The starting design is a nanobody modelled against a bacterial SCP2 domain-containing protein, resting on a mostly helical face and an adjoining loop. Nothing here has been measured: both the structures and the outcomes come from computational prediction.

Target: MASITHDLIEIAYKRFVEELPALEKLRLVARLELRGRGDVQVFRVSAPGPEISKGEPEDSRIEISVPRADFNDLADADLEHWHAAFEHGVVRVGGDPGVIRLLGGVIAKHEARTKLKKGR

Starting nanobody: EVQLVESGGGLVQTGDSLRLSCAASGSISSLVFAAWFRQAPGKQRELVARVFKFGTIEYADFAKVRFTISRDTAKQTVYLQMSSLRPEDTAVYYCAVYIGDRYYWGQGTQVTVSS

The two are predicted to dock like this:
């Protein structure tokens, strides 16, 4: 099923992997929740791939919740934009605390490296 | 309300190049992507190329080598550079933008490639 939402999830995944290749090695399964006006769509998104299916996953270790309009606006954005959306409360992240800490470490290393490149 | 106007179509010969332009009236700063579609007689409208808000580009397989989509954000204009045109490229070419959860379409510009 090739919906626009499916295409956007696929693009977001590819953009994350481009900036954070280590994510595919973690073999994570995410519950992606897209909040609309009066409805919620839930997707299972797994690395590598991505494999994308609609519905509640039984095996997710991380949960990501974003308003649908904001997800559409962010879909092909870089990690800096996604991180800013998280800091402003637009993107919510939950799930296994160990996985969240691991991802936080990976992102922090990436941001430090990115700041060095921009500062040059 | 967004309105899109295509230009640049016409009759050309096999091997020629054309550049299609699509000018937007009304703001498209909130687009998810801009796209070119085409529709040949008796066929369904098909995606040619699209460019997402932050610059990610996707092409249909037939367009990957010969066509280039681009955007001028300041002018709110989307382009399709077509090269090495073939009779099979004959179609009405439509500009589109995807905003919110719907498309906005231009009226189309005819491209005819003679053998």
């Amino acid at each position: 099923m090739a919906s626009i939402t499916h295409d956007l999830i696929e693009i977001a995944y590819k953009r994350f992997v481009e900036e954070l290749p280590a994510l595919e090695k973690l073999r994570l399964v995410a519950r992606l929740e897209l909040r609309g006006r009066g409805d919620v769509q839930v997707f299972r998104v797994s690395a590598p791939g991505p494999e994308i299916s609609k519905g509640e996953p039984e095996d997710s270790r991380i949960e990501i919740s974003v308003p649908r309009a904001d997800f559409n606006d962010l879909a092909d954005a870089d990690l800096e934009h996604w991180h800013a959306a998280f800091e402003h409360g637009v993107v919510r992240v939950g799930g296994d605390p160990g996985v969240i800490r691991l991802l936080g470490g990976v992102i922090a290393k990436h941001e430090a490296r990115t700041k060095l490149k921009k500062g040059r | 309300e967004v309105q899109l106007v295509e230009s640049g179509g016409g009759l050309v010969q096999t091997g020629d190049s054309l550049r299609l332009s699509c000018a937007a009236s009304g703001s498209i700063s909130s687009l998810v992507f801009a796209a070119w579609f085409r529709q040949a007689p008796g066929k369904q409208r098909e995606l040619v190329a699209r460019v997402f808000k932050f610059g990610t580009i996707e092409y249909a397989d037939f367009a990957k080598v010969r066509f280039t989509i681009s955007r001028d954000t300041a002018k709110q204009t989307v382009y399709l550079q077509m090269s090495s045109l073939r009779p099979e490229d004959t179609a009405v070419y439509y500009c589109a933008v995807y905003i919110g959860d719907r498309y906005y379409w231009g009226q189309g510009t005819q491209v005819t490639v003679s053998s």

Residues are numbered sequentially along each chain, not by an antibody scheme. In the nanobody's CDR2 loop, Phe54, Gly55 and Thr56 make backbone hydrogen bonds to target Asp76, and Thr56 adds a side-chain bond. Phe54 also lies against target Asp76, Ala77 and His81, Phe52 covers target Leu8, Ile11 and Asp76, and Arg50 forms a salt bridge with target Asp7. From CDR1, Val32 meets target Leu8 and Asn72; from CDR3, Tyr98 meets target Ile4.

Each step makes replacements in the best nanobody so far, the incumbent, and is judged against it.

Problem: Is binding gained or reduced with arginine in place of Tyr103?

Solution: Reduced, by prediction. In CDR3, tyrosine only grazes target Ile4, while arginine rests against it. The closer contact brings no benefit, perhaps because a charged group is a poor partner for a hydrocarbon side chain.

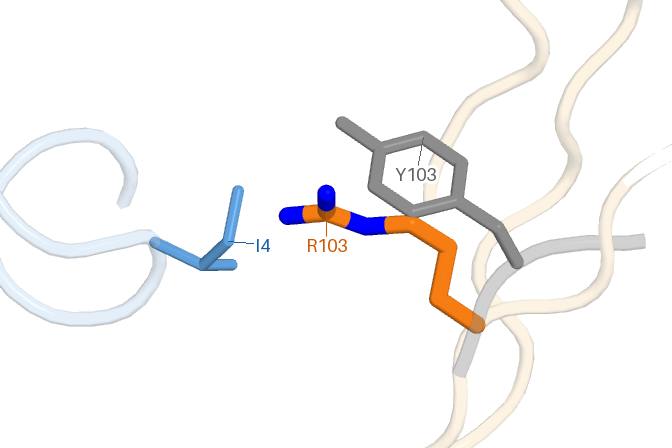
Arginine in place of Tyr103 near target Ile4, with the old side chain gray, the new one orange and target residues blue. Dashes in these pictures mark polar contacts in a single prediction; the description keeps to bonds found in a majority of the models.

Problem: Could leucine in place of Phe54 weaken the interaction with the target?

Solution: Yes, it likely weakens it severely. Phenylalanine lies against target Asp76, Ala77 and His81, but the leucine variant cannot be placed reliably. Leucine is also hydrophobic, so the flat ring may be what matters.

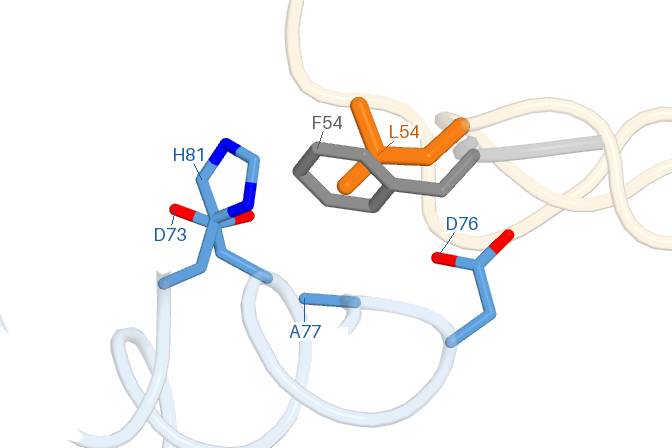
Leucine in place of Phe54, with target Asp76, Ala77 and His81.

Problem: In which direction do asparagine in place of Phe54 and threonine in place of Gly100 push binding?

Solution: Far downward, the prediction says. A small amide replaces the ring, a branched side chain enters CDR3 where glycine brushes target Asn72, and no dependable pose emerges. Either replacement could be responsible.

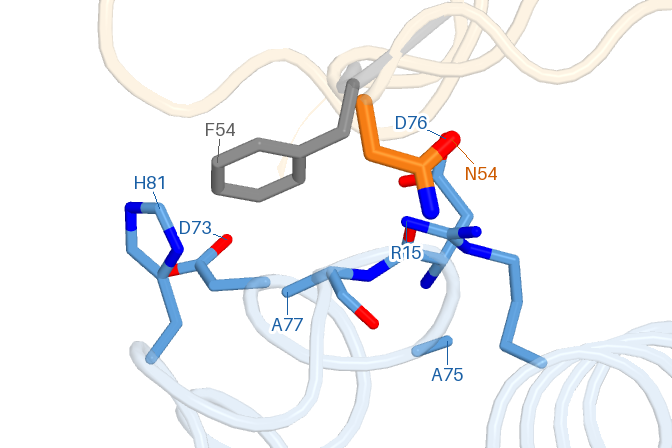
Asparagine in place of Phe54, laid onto the incumbent's pose near target Asp76, Ala77 and His81.

Problem: Is binding gained or reduced with lysine in place of Phe52?

Solution: Greatly reduced, in the model. The variant's position on the target becomes uncertain. Phenylalanine covers target Leu8 and Ile11, and burying a charge against that oily patch is probably costly, even with target Asp76 nearby.

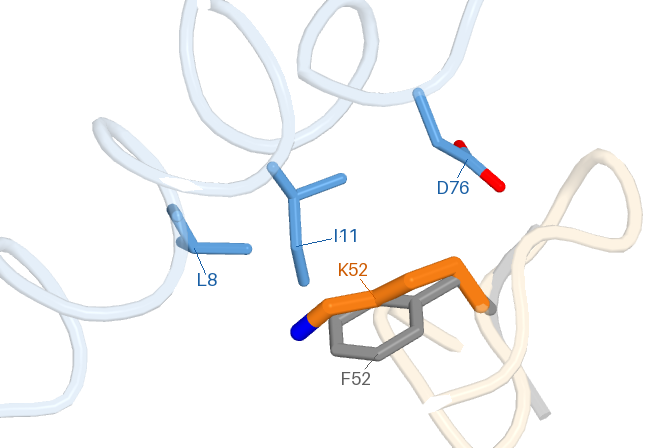
Lysine in place of Phe52, with target Leu8, Ile11 and Asp76.

Problem: Could lysine in place of Phe54 weaken the interaction?

Solution: Yes, a large loss is predicted. Lysine keeps the backbone bond and still touches target Asp76 and Ala77, but not His81. The binder's Thr56 also loses its side-chain bond to Asp76, suggesting that the ring helps seat the neighbouring loop.

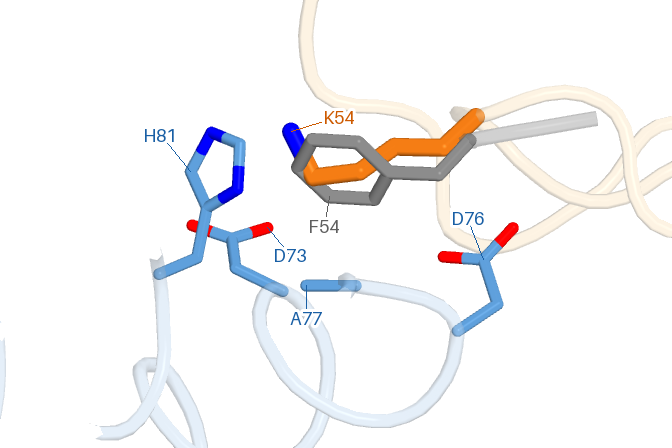
Lysine in place of Phe54, with target Asp76, Ala77 and His81.

Problem: In which direction does lysine in place of Thr56 push binding?

Solution: Downward, as computed. Lysine reaches target Ile11 and retains the backbone bond to target Asp76, but the hydroxyl's bond is gone. Opposite charges might seem a natural match, yet no salt bridge forms to compensate.

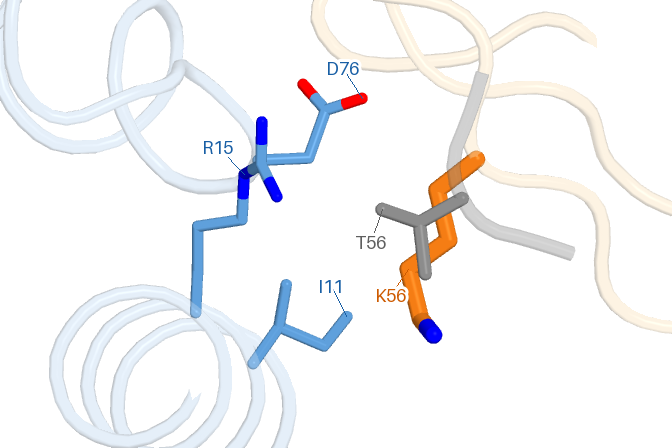
Lysine in place of Thr56, with target Ile11, Arg15 and Asp76.

Problem: Is binding gained or reduced with serine in place of Thr56?

Solution: Gained, by prediction, and this variant becomes the incumbent. Serine preserves both hydrogen bonds to target Asp76 and adds contact with target Ile11. Shedding threonine's methyl group may let the loop settle closer.

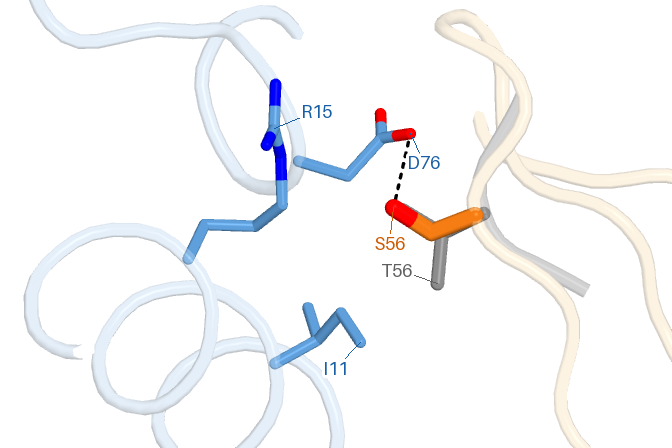
Serine in place of Thr56, with target Ile11, Arg15 and Asp76.

Problem: Could arginine in place of Ser56 and valine in place of Glu58 weaken the interaction?

Solution: Yes, they likely weaken it. Arginine forms a salt bridge with target Glu18, but approaches the positive target Arg15 and gives up both bonds to target Asp76. Valine, like glutamate, only skims target Ile11. The binder's Val32 and Arg50 also lose packing against target Leu8 and Asp7, respectively. The lost bonds are a plausible cause, though the replacements are not separated.

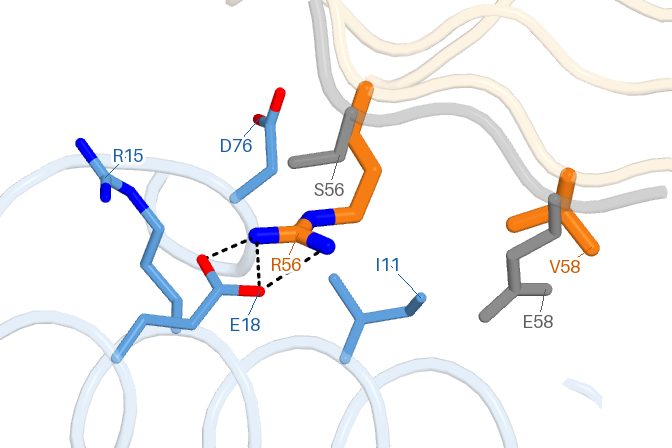
Arginine in place of Ser56 and valine in place of Glu58, with target Ile11, Arg15, Glu18 and Asp76.

Problem: In which direction does histidine in place of Arg50 push binding?

Solution: Steeply downward, in the model. Arginine pairs with target Asp7, whereas the histidine variant has no trustworthy pose. Shorter and mostly neutral, histidine probably cannot sustain that salt bridge.

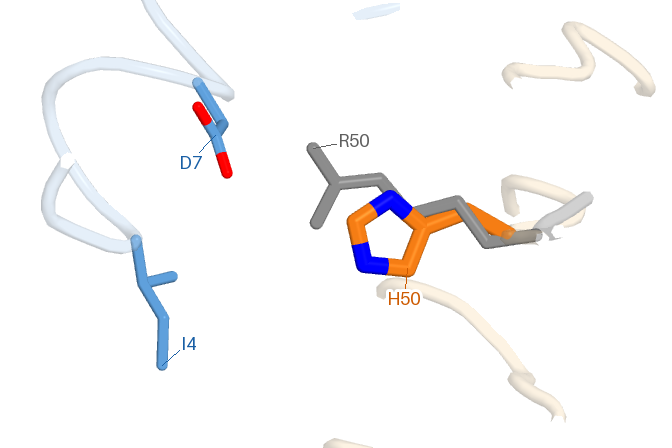
Histidine in place of Arg50, with target Ile4 and Asp7.

Problem: Is binding gained or reduced with proline in place of Val32 and serine in place of Asp101?

Solution: Sharply reduced, as computed. Proline keeps valine's contact with target Asn72 but loses target Leu8, which the binder's Phe33 now touches. Serine brushes target Arg68 and Asn72, where aspartate has no lasting contact, and the binder's Glu58 nears the like-charged target Asp7. Proline may distort CDR1, but its share of the loss is unknown.

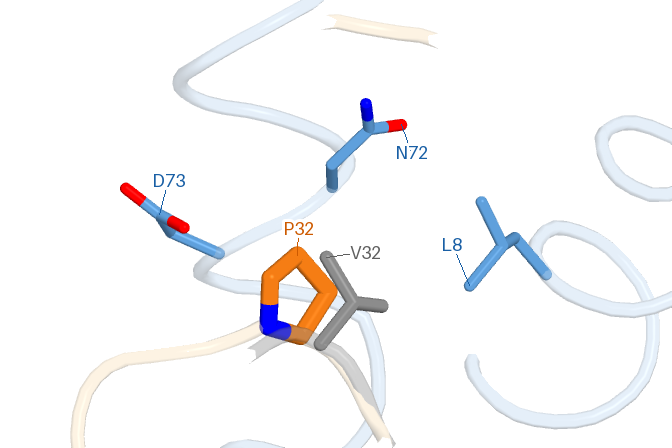
Proline in place of Val32, with target Leu8, Asn72 and Asp73.

Problem: Could alanine in place of Ser56 weaken the interaction?

Solution: Yes, the expected loss is large. The backbone bond to target Asp76 survives, but the side-chain bond and the contact with target Ile11 disappear. Alanine is serine without its hydroxyl, so smallness alone appears insufficient.

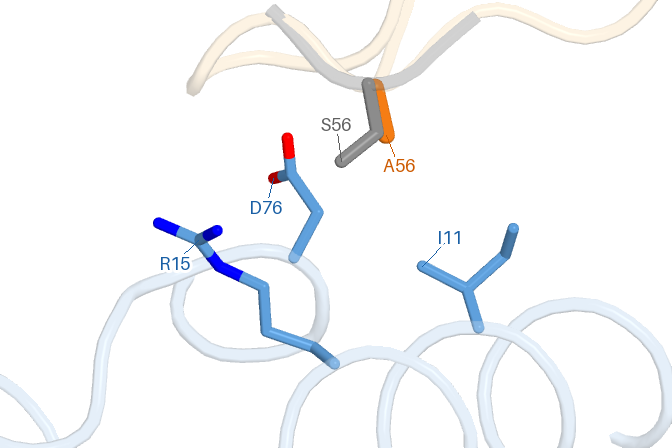
Alanine in place of Ser56, with target Ile11, Arg15 and Asp76.

Problem: In which direction does aspartate in place of Glu58 push binding?

Solution: Downward, by prediction. Both acids make only glancing contact with target Ile11, so the local contacts do not explain it. Elsewhere, the binder's Phe33 loses a contact with target Ile4, hinting at a shifted fit.

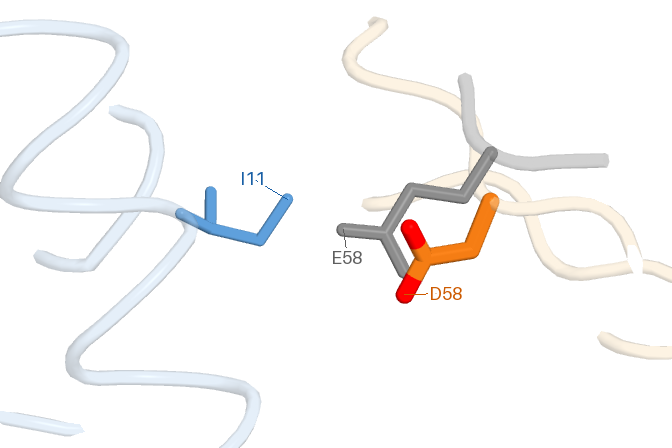
Aspartate in place of Glu58, with target Ile11.

Problem: Is binding gained or reduced with glutamate in place of Asp101 and tryptophan in place of Tyr103?

Solution: Gained, in the model, and both pass into the new incumbent. Glutamate, one carbon longer, makes a salt bridge to target Arg68 that aspartate lacks. Tryptophan lies against target Ile4, as tyrosine does by this stage, and the binder's Lys53 gains a backbone bond to target Asp76. The bridge is an appealing explanation, but the credit belongs to the pair.

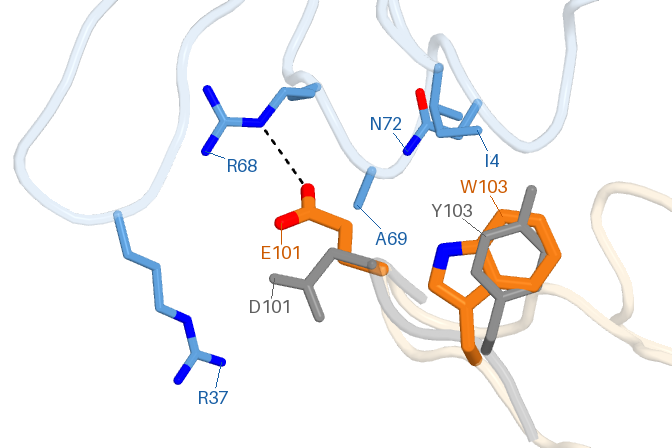
Glutamate in place of Asp101 and tryptophan in place of Tyr103, with target Ile4, Arg68 and Asn72.

Problem: Could tryptophan in place of Phe54 weaken the interaction?

Solution: Unlikely; it should stay similar, and the incumbent stands. Tryptophan keeps phenylalanine's contacts and adds a hydrogen bond to the backbone of target Asp73. The binder's Lys53 trades its bond to target Asp76 for a salt bridge with Asp73. A larger aromatic seems tolerated, without net benefit.

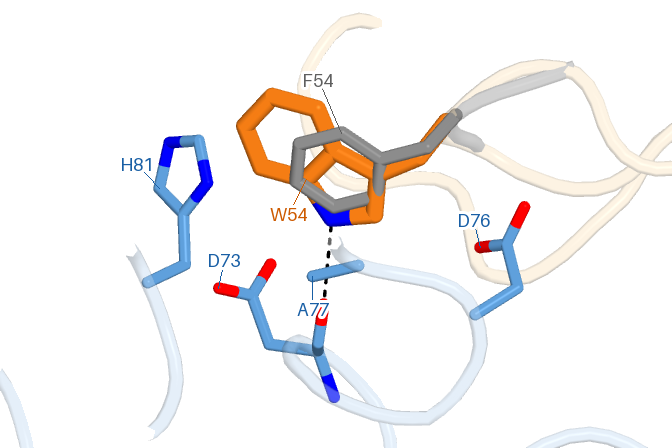
Tryptophan in place of Phe54, with target Asp73, Asp76, Ala77 and His81.

Problem: In which direction does serine in place of Gly55 push binding?

Solution: Nowhere; predicted binding stays about level, so glycine remains. Both residues bond to target Asp76 through the backbone, and serine's side chain finds no partner of its own.

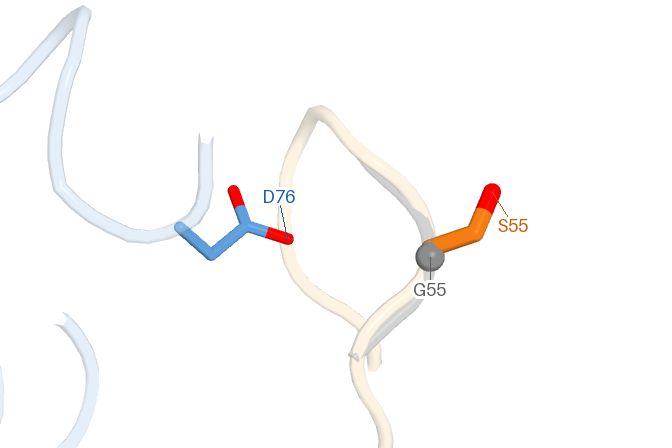
Serine in place of Gly55, with target Asp76.

Problem: Is binding gained or reduced with tyrosine in place of Ser56 and phenylalanine in place of Glu101?

Solution: Reduced, as computed. Tyrosine adds contact with target Arg15 but loses the side-chain bond to target Asp76. Phenylalanine leans on target Arg68 and Ala69, without the salt bridge. Although the binder's Glu58 also settles against target Ile11, the extra packing apparently cannot repay the polar losses, whichever matters more.

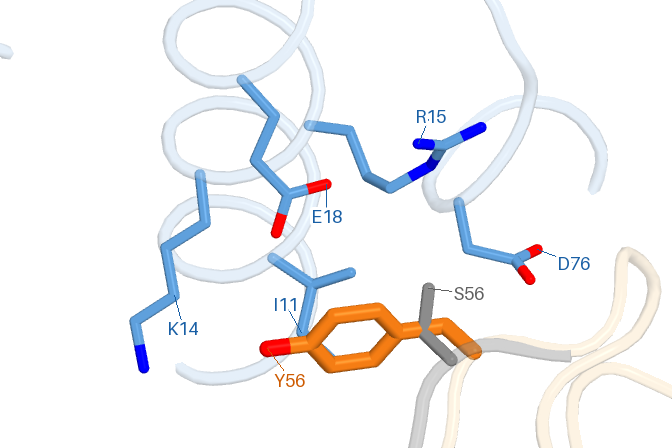
Tyrosine in place of Ser56, with target Ile11, Arg15 and Asp76.

Problem: Could methionine in place of Phe54 weaken the interaction?

Solution: Yes, it likely weakens it greatly. Methionine touches the same target residues, yet the binder's Lys53 loses its bond to target Asp76, and Ser56 its contact with target Ile11. A flexible chain may brace the loop less well than a ring, which fits the other replacements at this position.

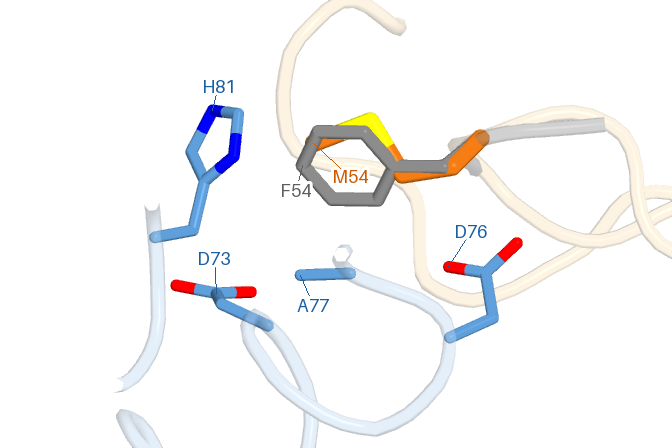
Methionine in place of Phe54, with target Asp76, Ala77 and His81.

Problem: In which direction does phenylalanine in place of Leu31 push binding?

Solution: Upward, by prediction, making this the incumbent. Neither side chain at this CDR1 position steadily touches the target, but the binder's Lys53 gains a salt bridge with target Asp73. The effect is presumably indirect, perhaps through support of the neighbouring loops.

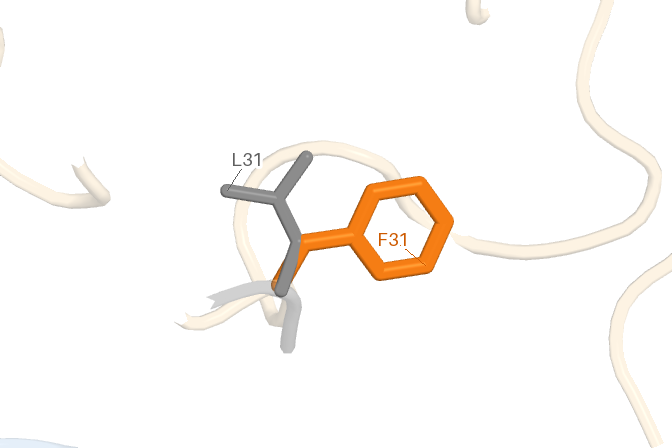
Phenylalanine in place of Leu31, with no target residue near enough to be drawn.

Problem: Is binding gained or reduced with tyrosine in place of Phe52?

Solution: Neither; it is predicted to be about unchanged, and phenylalanine stays. Both rings cover target Leu8, Ile11 and Asp76, and the added hydroxyl makes no new bond to the target.

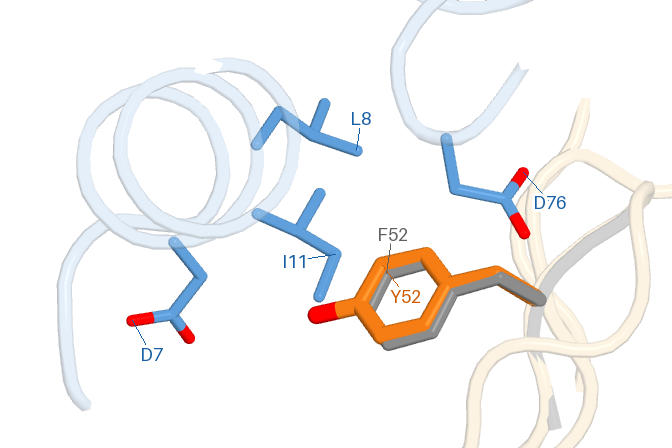
Tyrosine in place of Phe52, with target Asp7, Leu8, Ile11 and Asp76.

The best design overall carries phenylalanine in place of Leu31, serine in place of Thr56, glutamate in place of Asp101 and tryptophan in place of Tyr103. It is predicted to bind far better than the start, with a confidently modelled interface.

Final nanobody: EVQLVESGGGLVQTGDSLRLSCAASGSISSFVFAAWFRQAPGKQRELVARVFKFGSIEYADFAKVRFTISRDTAKQTVYLQMSSLRPEDTAVYYCAVYIGERWYWGQGTQVTVSS

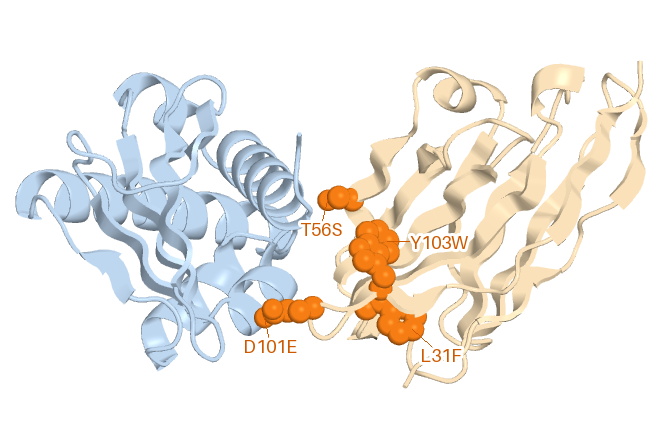
The whole final complex, with the target pale blue, the nanobody pale orange and the side chains that differ from the start as orange spheres.

Above all, the predictions favor a CDR2 loop fitted around target Asp76, with backbone bonds from binder positions 53 to 56 and a small hydroxyl side chain at 56, serine ahead of threonine. They favor aromatic rings on either side: phenylalanine or tyrosine at 52, over target Leu8 and Ile11, and phenylalanine or tryptophan at 54, against target Ala77 and His81.

Around this core, the favored design pairs binder Arg50, Lys53 and Glu101 with target Asp7, Asp73 and Arg68, respectively. Its Val32 meets target Leu8 and Asn72, while Phe33, Tyr98 and Trp103 gather on target Ile4, though Glu101 and Trp103 are supported only as a pair. Phenylalanine at 31 appears to help from outside the interface.

The predictions argue against non-aromatic side chains at binder position 54, positive charges at 52 or 103, histidine at 50, aspartate at 58, and anything at 56 that gives up the side-chain bond to target Asp76, even in exchange for new contacts.